User: A tryptophan, with a second one right beside it, sits on a helix of my target, a probable zinc-binding domain-containing protein from Betaproteobacteria. I have a 66-residue minibinder modelled against that site.

The target sequence is MAKKHVLVNPENLHPTNSYGTPDFVKRGYYVDMAFNCKFCGAAQVWSETQQKWWYESAKGDVWTKAVLCRPCRKREQARRAAAREVHLAGLAAKRKNAA

The starting binder is DKEEDEVLEEMFEAFEYIRKNGKFKSEEEAEKIISYFRKRAEKHGSKEAMEILQDLKELLMDIIFN

The two are predicted to dock like this:
Amino acid sequence: MAKKHVLVNPENLHPTNSYGTPDFVKRGYYVDMAFNCKFCGAAQVWSETQQKWWYESAKGDVWTKAVLCRPCRKREQARRAAAREVHLAGLAAKRKNAA
Amino acid sequence: DKEEDEVLEEMFEAFEYIRKNGKFKSEEEAEKIISYFRKRAEKHGSKEAMEILQDLKELLMDIIFN
Repeated sequence: MAKKHVLVNPENLHPTNSYGTPDFVKRGYYVDMAFNCKFCGAAQVWSETQQKWWYESAKGDVWTKAVLCRPCRKREQARRAAAREVHLAGLAAKRKNAA
Repeated sequence: DKEEDEVLEEMFEAFEYIRKNGKFKSEEEAEKIISYFRKRAEKHGSKEAMEILQDLKELLMDIIFN
């Protein structure tokens, strides 16, 4: 008897124009995905329920996968946010000067 | 251009608010926020808008699956 897994509902996936079908779509169910964090190497599991939410609710690209642990993901998000803040402040200043 | 800059500002402000406050009522609320910003970002096609959207999805996943 097959082990119960969280099922893929292909109608909920984000449409893609790429040729090819990801393995999880072909098999029709998710399985916990083990990986090591790209930055710190910590062993991680990207669970079936996280994957279902990511691909079906958040409409994540079917070809992307989790690559960072939560702490490294937070650090990178903060780094990008700081850079974006500087960039957007510069754009806002230009608009006020041009008004 | 102007619409792209407005979209970027709106998305950044929403992202920062959620990142700093870190609370969310439900998966349904998260889905609504993502859907709203996906439509805005896709209309304008900005790489930066799509990067913020990606960060927002990751942030919401971490909050939901705490």

How does it sit?

Expert: Every structure and binding verdict here is a prediction from a modelled interface, with nothing measured. The binder's helix 3 runs past those tryptophans, target W53 and W54, and along target R70, R73, R80 and R84. Helix 2 meets target W53 and the stretch from S57 to K59, while helix 1 follows a target helix from Q77 to R95. Each design is compared with the baseline, meaning the best binder so far.

User: Is the effect of E42N+E48A+D55R on affinity positive, negative, or null?

Expert: Negative, in the prediction. Binder D55 in helix 3 forms salt bridges with target R80 and R84. Arginine there hydrogen-bonds to target Q77 but puts a positive charge beside R80, a plausible cost. The other substitutions remove faint contacts with target H14, R84 and H87, and helix 1 loses its salt bridges to target R95, so the blame may be shared.

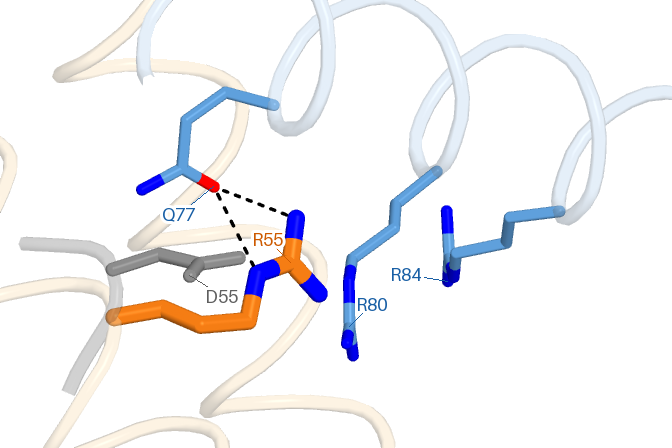
D55R near target Q77, R80 and R84, with the old side chain gray, the new one orange and target residues blue. Only one of the repeated predictions is pictured each time, with dashes for its possible hydrogen bonds; only those that persist from model to model count as bonds in the text.

User: If I drop F15Y from the panel, do I miss a better binder?

Expert: No, it is predicted to bind about the same. Binder F15 in helix 1 rests against target Q77, whereas tyrosine only grazes Q77 and A81. Binder E58 gains a hydrogen bond to Q77, perhaps compensating. The starting design remains the baseline.

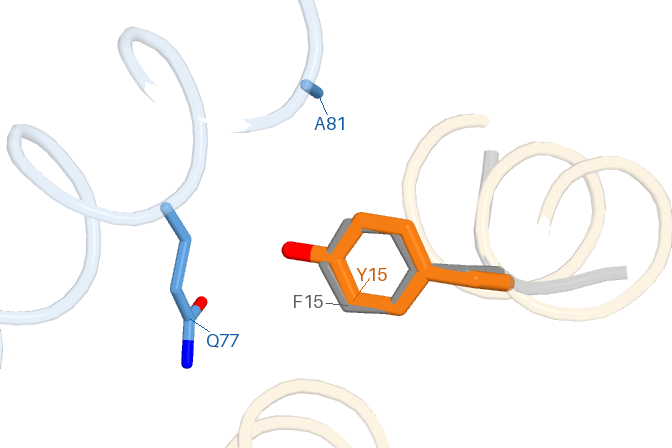
F15Y with target Q77 and A81.

User: Does M11V+M61H reduce binding to the target?

Expert: No, it increases predicted binding and becomes the baseline. Binder M61 in helix 3 lies against target W53. Histidine keeps that contact, adds packing on target Q50 and hydrogen-bonds to target W46. A small ring with polar nitrogens plausibly suits this mixed aromatic and polar patch. Binder position 11 makes no lasting target contact either way, but an indirect contribution remains possible.

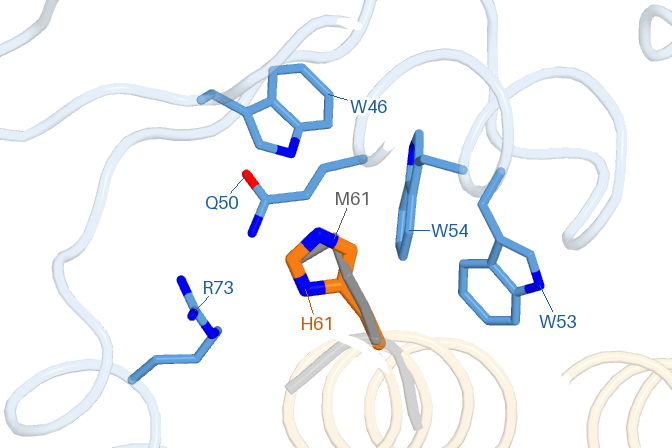
M61H among target W46, Q50, W53, W54 and R73.

User: Is E27V+N66W an upgrade?

Expert: No, a large predicted downgrade. Binder N66, at the C-terminus, hydrogen-bonds to target R70, while tryptophan only leans on it. Position 27 in the binder's helix 2 skims target W53 as either residue. Replacing polar side chains with hydrophobic ones at these edges may be costly, though neither substitution is isolated.

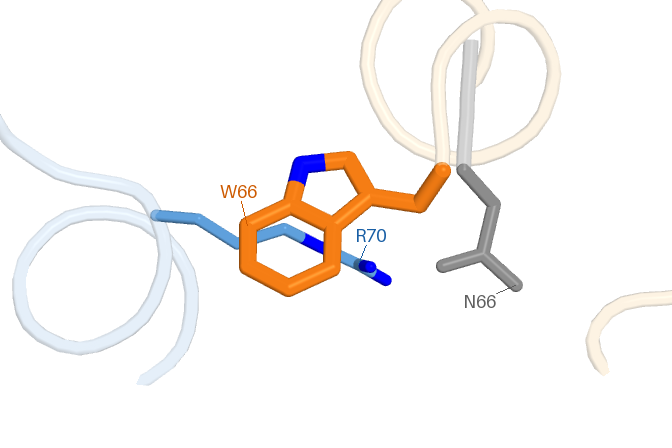
N66W beside target R70.

User: A basic question: what does E16A+E27R+D55E do to affinity?

Expert: It reduces predicted affinity sharply. Binder E55 keeps the salt bridges to target R80 and R84, R27 now rests on target W53, and A16 gives up a faint touch on target A81. In helix 1, binder L8 loses target L88, and F12 loses target A81 and E85. The longer acid might nudge the binder out of register, but the other substitutions could also be responsible.

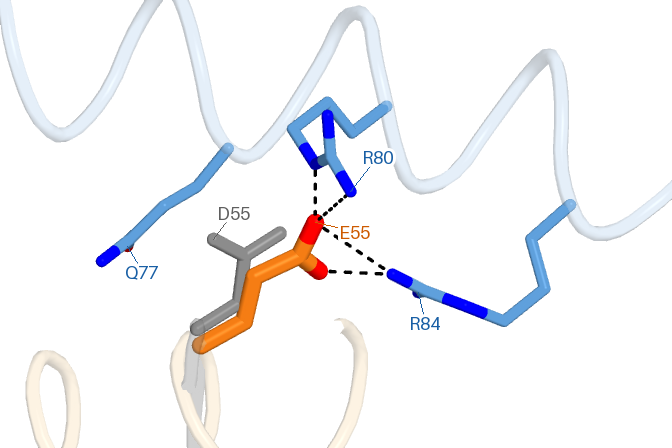
D55E facing target Q77, R80 and R84.

User: Is the effect of E9K+A30I+R38Y positive, negative, or null?

Expert: The computed effect is negative. Binder E9 in helix 1 pairs with target R95; lysine reverses the charge and merely brushes target L88. In helix 2, A30I and R38Y remove light contacts with target W53 and K59, respectively. Any of these could contribute.

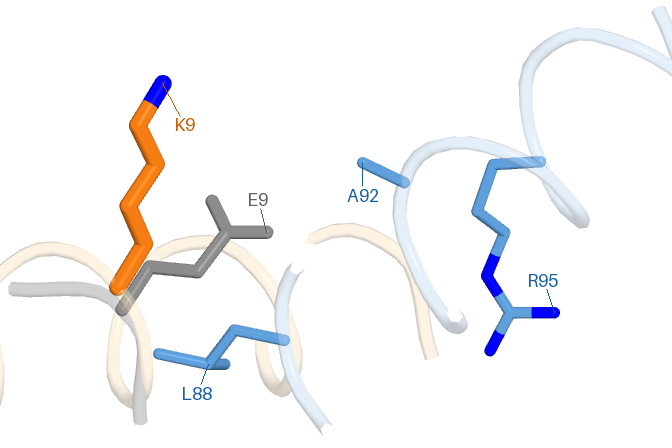
E9K near target L88, A92 and R95.

User: Would leaving out F65E mean missing a better binder?

Expert: No, drop it; predicted binding declines steeply. Binder F65, at the end of helix 3, covers target T49, Q50 and W53. Glutamate holds on to Q50 alone, with a hydrogen bond. As this is a lone substitution, it suggests that a polar bond cannot replace the broad nonpolar surface of the ring.

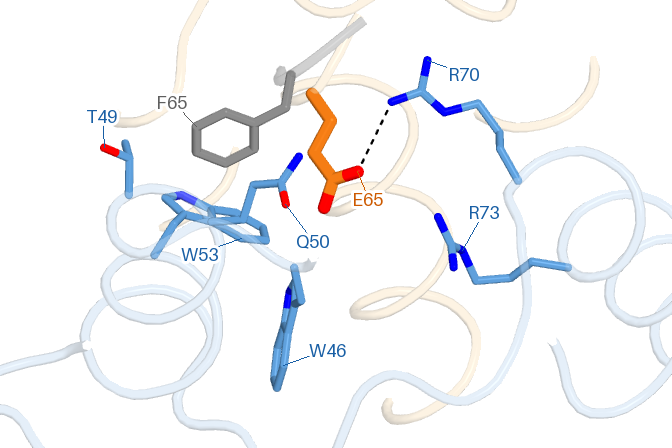
F65E with target W46, T49, Q50, W53, R70 and R73.

User: Does E9D+E58V+D62R reduce binding?

Expert: Yes, it is predicted to be far worse, and the model cannot place this binder reliably, so its contacts are unknown. In the baseline, binder E9 pairs with target R95, E58 lies against target W54 and R73, and D62 engages target R70 and forms a salt bridge with R73. Putting arginine beside those arginines could cause repulsion, but that is only an inference.

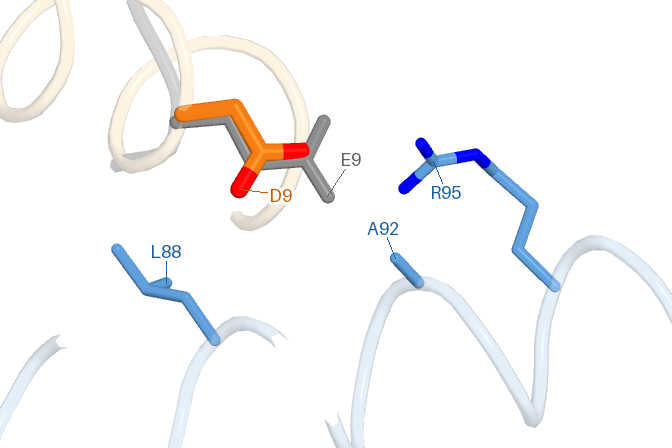
E9D near target L88, A92 and R95, with the variant laid onto the earlier design's pose.

User: Is K57M an upgrade?

Expert: Yes, a predicted upgrade, and the new baseline. Binder K57 in helix 3 packs against target W54 and A58 and hydrogen-bonds to the A58 backbone. Methionine keeps the packing without the charge. Binder R38 now bonds to the backbone of target A58 and K59 and rests against K59. An uncharged chain probably suits this nonpolar spot while freeing the backbone for the arginine.

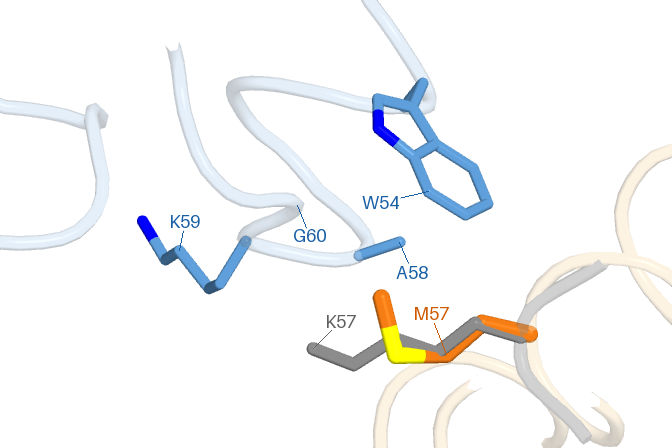
K57M beside target W54, A58, K59 and G60.

User: What does E48Q+L59Y+I64N do to affinity?

Expert: It lowers it greatly in the model. All are in the binder's helix 3. E48 hydrogen-bonds to target H87, whereas glutamine only packs there, and position 59 grazes target Q77 before and after. Binder I64 sits against target W53, which asparagine hardly reaches. Losing hydrophobic cover on that tryptophan is a plausible cause, though not an isolated one.

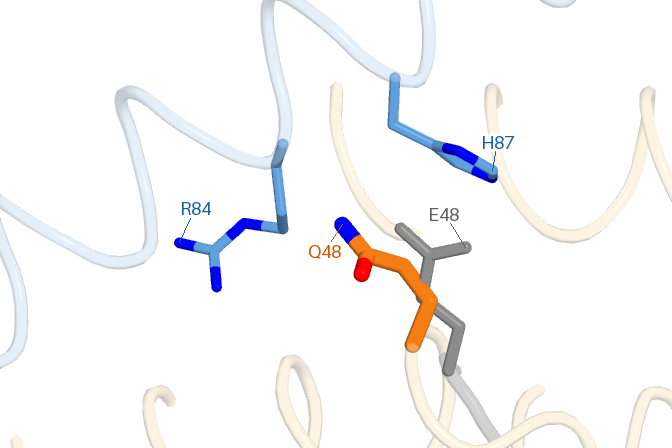
E48Q with target R84 and H87.

User: Is the effect of D5S+E9D+F65N positive, negative, or null?

Expert: Negative, as predicted. Binder D5 and E9 both form salt bridges with target R95; S5 makes a hydrogen bond instead, and the shorter D9 has no stable contact. Binder N65 keeps target Q50 but loses T49 and W53. That echoes F65E, although the helix 1 changes may contribute too.

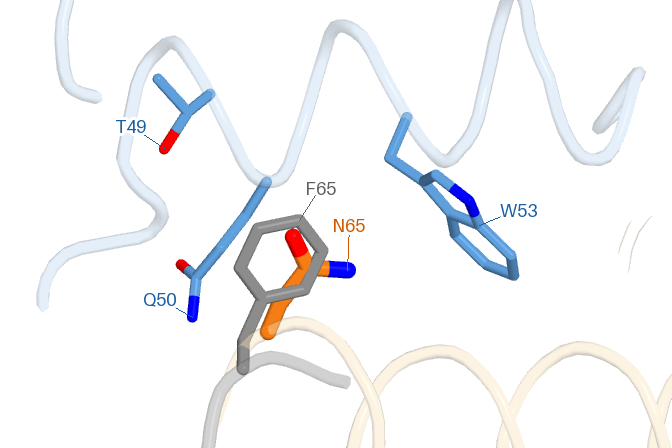
F65N against target T49, Q50 and W53.

User: If I skip E27P, do I miss a better binder?

Expert: No, expected binding is about the same. Glutamate and proline both just skim target W53, and binder E31 loses its hydrogen bond to target S57 with no evident cost. Proline is often tolerated near the start of a helix, as here in helix 2. The baseline keeps E27.

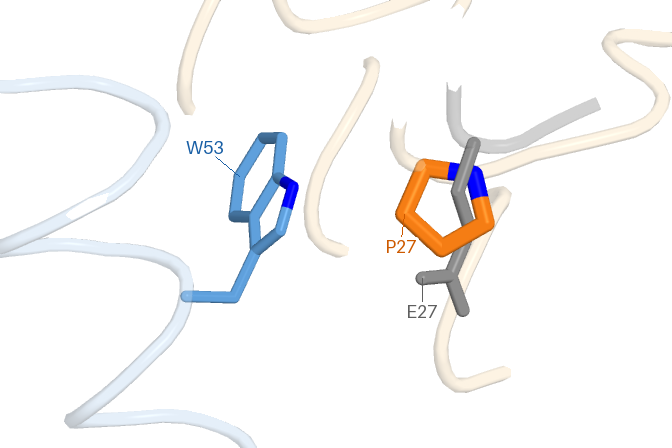
E27P next to target W53.

User: Does N66D reduce binding?

Expert: No, predicted binding holds. Binder N66 packs against target R70 and hydrogen-bonds to it, and aspartate turns that bond into a salt bridge. At the end of a chain, water and flexibility may blunt the benefit of a charge pair. The baseline is unchanged.

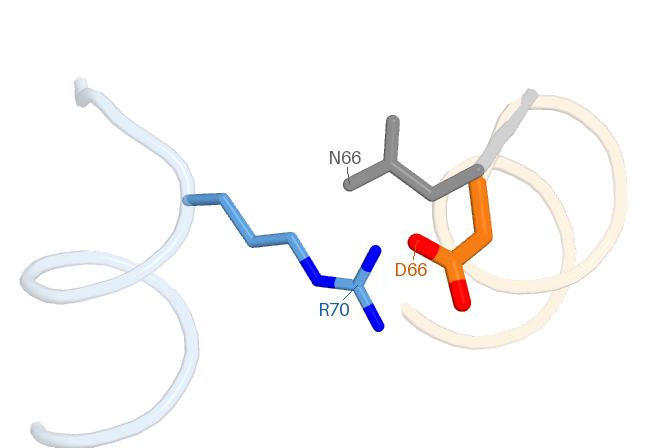
N66D beside target R70.

User: Is E16P+R38Y an upgrade?

Expert: No, a severe predicted downgrade, with no trustworthy docked structure to inspect. Binder E16 only grazes target A81, but proline within helix 1 could distort it. Tyrosine is also unlikely to reproduce the bonds from binder R38 to the backbone of target A58 and K59. Either explanation fits.

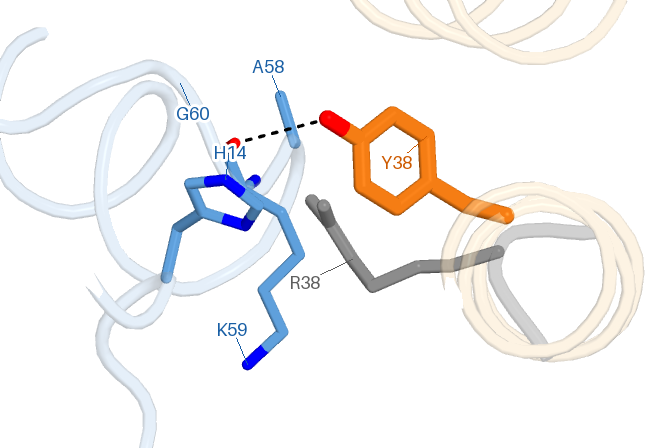
R38Y with target H14, A58, K59 and G60.

User: What does E51N do to affinity?

Expert: It leaves predicted affinity about where it is. Binder position 51 in helix 3 makes only glancing contact with target R84, as either glutamate or asparagine, so its charge seems to add little. The baseline keeps E51.

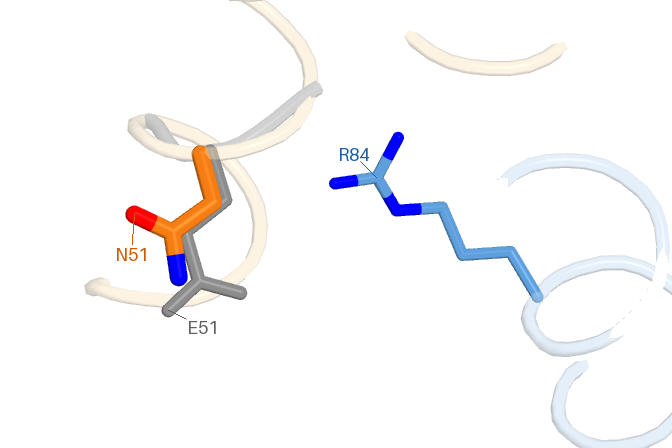
E51N near target R84.

User: Is the effect of I18V+E58W+N66Q positive, negative, or null?

Expert: Positive in the prediction, so this becomes the baseline. Binder E58 in helix 3 touches target W54 and R73. Tryptophan keeps both and also reaches target W46, K65 and A66, plausibly filling a recess where aromatic rings and an arginine favor a large flat side chain.

Binder position 18 stays off the target, and Q66 loses the hydrogen bond to target R70, while binder F65 gains one through its backbone. Binder W58 is the likeliest source of the gain, but it is not isolated.

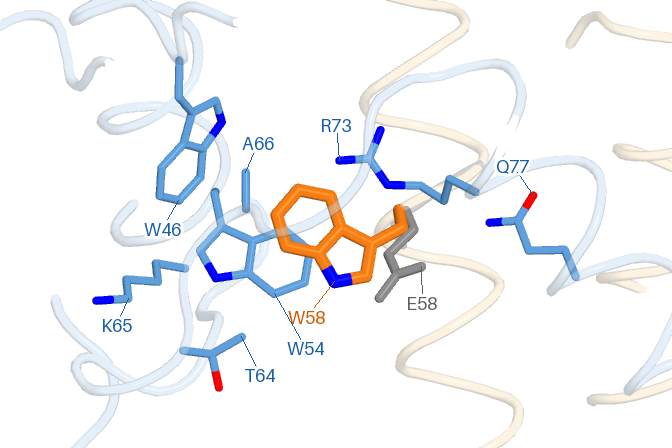
E58W among target W46, W54, T64, K65, A66, R73 and Q77.

User: Would dropping L59N mean missing a better binder?

Expert: No, it binds about equally in the model. Binder L59 in helix 3 brushes target Q77, and asparagine hydrogen-bonds to it. The new bond may do no more than replace bonds to water. The baseline keeps L59.

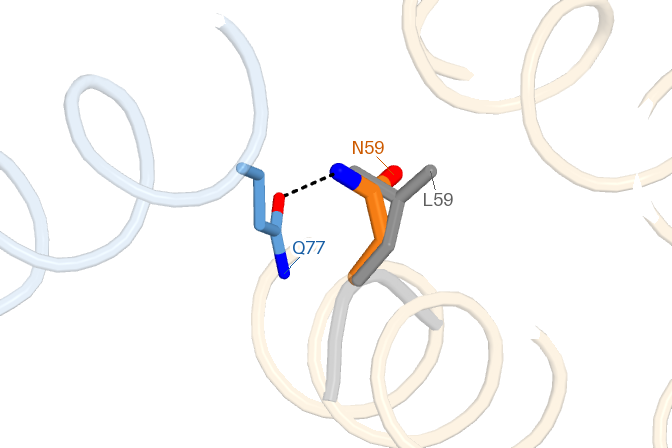
L59N beside target Q77.

User: Does E9T+L59I reduce binding?

Expert: No, computed binding holds, and the baseline stays. Binder T9 loses the salt bridge to target R95, while I59 packs more closely on target Q77. Helix 1 contacts shift too: binder L8 leaves target L88, F15 gains target A81, and R19 gains target Q77 and A78. The E9 salt bridge therefore looks dispensable here, or else compensated.

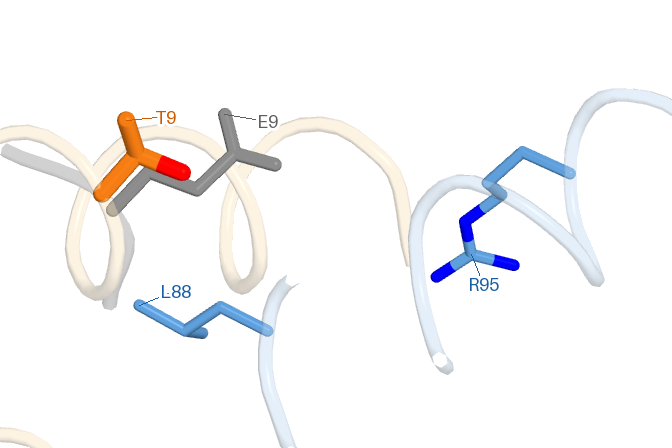
E9T near target L88 and R95.

User: Is L8F+F15L an upgrade?

Expert: No, a predicted downgrade. Binder L8 touches target L88, and phenylalanine spreads onto R84, H87 and L91 as well. However, binder L15 loses target Q77 and only grazes R84, and binder D5 loses its salt bridge to target R95. The bulk may have moved from a useful place on helix 1 to one that displaces it, though the substitutions cannot be separated.

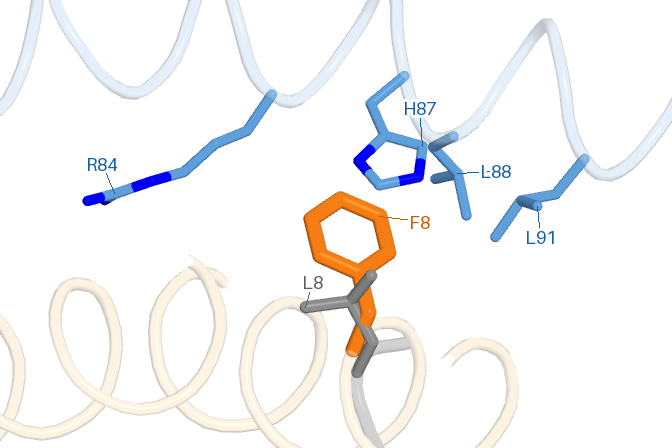
L8F against target R84, H87, L88 and L91.

User: Which design is best overall?

Expert: The one carrying M11V+I18V+K57M+E58W+M61H+N66Q. It is predicted to bind far better than the start, with a confidently modelled interface.

Its sequence is DKEEDEVLEEVFEAFEYVRKNGKFKSEEEAEKIISYFRKRAEKHGSKEAMEILQDLMWLLHDIIFQ

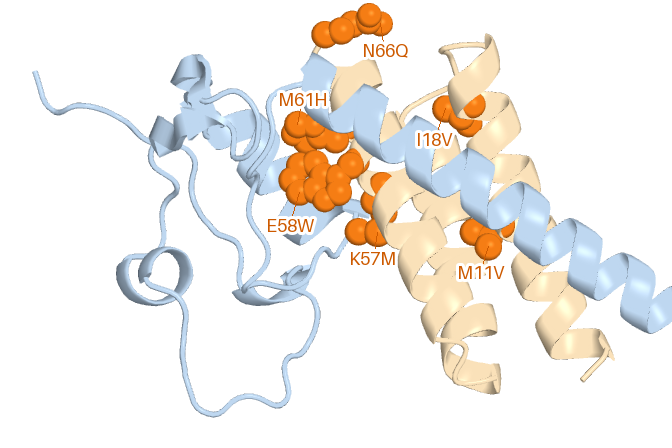
The final complex, with the target pale blue, the binder pale orange and side chains that differ from the start as orange spheres.

User: What does this target want from a binder?

Expert: The predictions favor hydrophobic and aromatic cover over target W46, W53 and W54, mostly from helix 3. On the binder, that means methionine at 57, tryptophan at 58, a hydrogen-bonding histidine at 61, isoleucine at 64 and phenylalanine at 65. Only positions 57 and 65 have single-substitution evidence.

Around that core, they favor keeping binder D55 against target R80 and R84, D62 against target R70 and R73, and R38 on the backbone of target A58 and K59. Helix 1 adds packing through binder L8, F12 and an aromatic residue at 15. Binder positions 9, 27, 51, 59 and 66 tolerate some changes, although the new polar bonds at 59 and 66 bring no predicted gain.

The clearest thing to avoid is a polar replacement for binder F65. On the weaker evidence of combined substitutions, the predictions also disfavor positive charges facing the target's arginines, a longer acid at binder position 55, asparagine at 64, tyrosine at 38, tryptophan at 66 and proline within helix 1.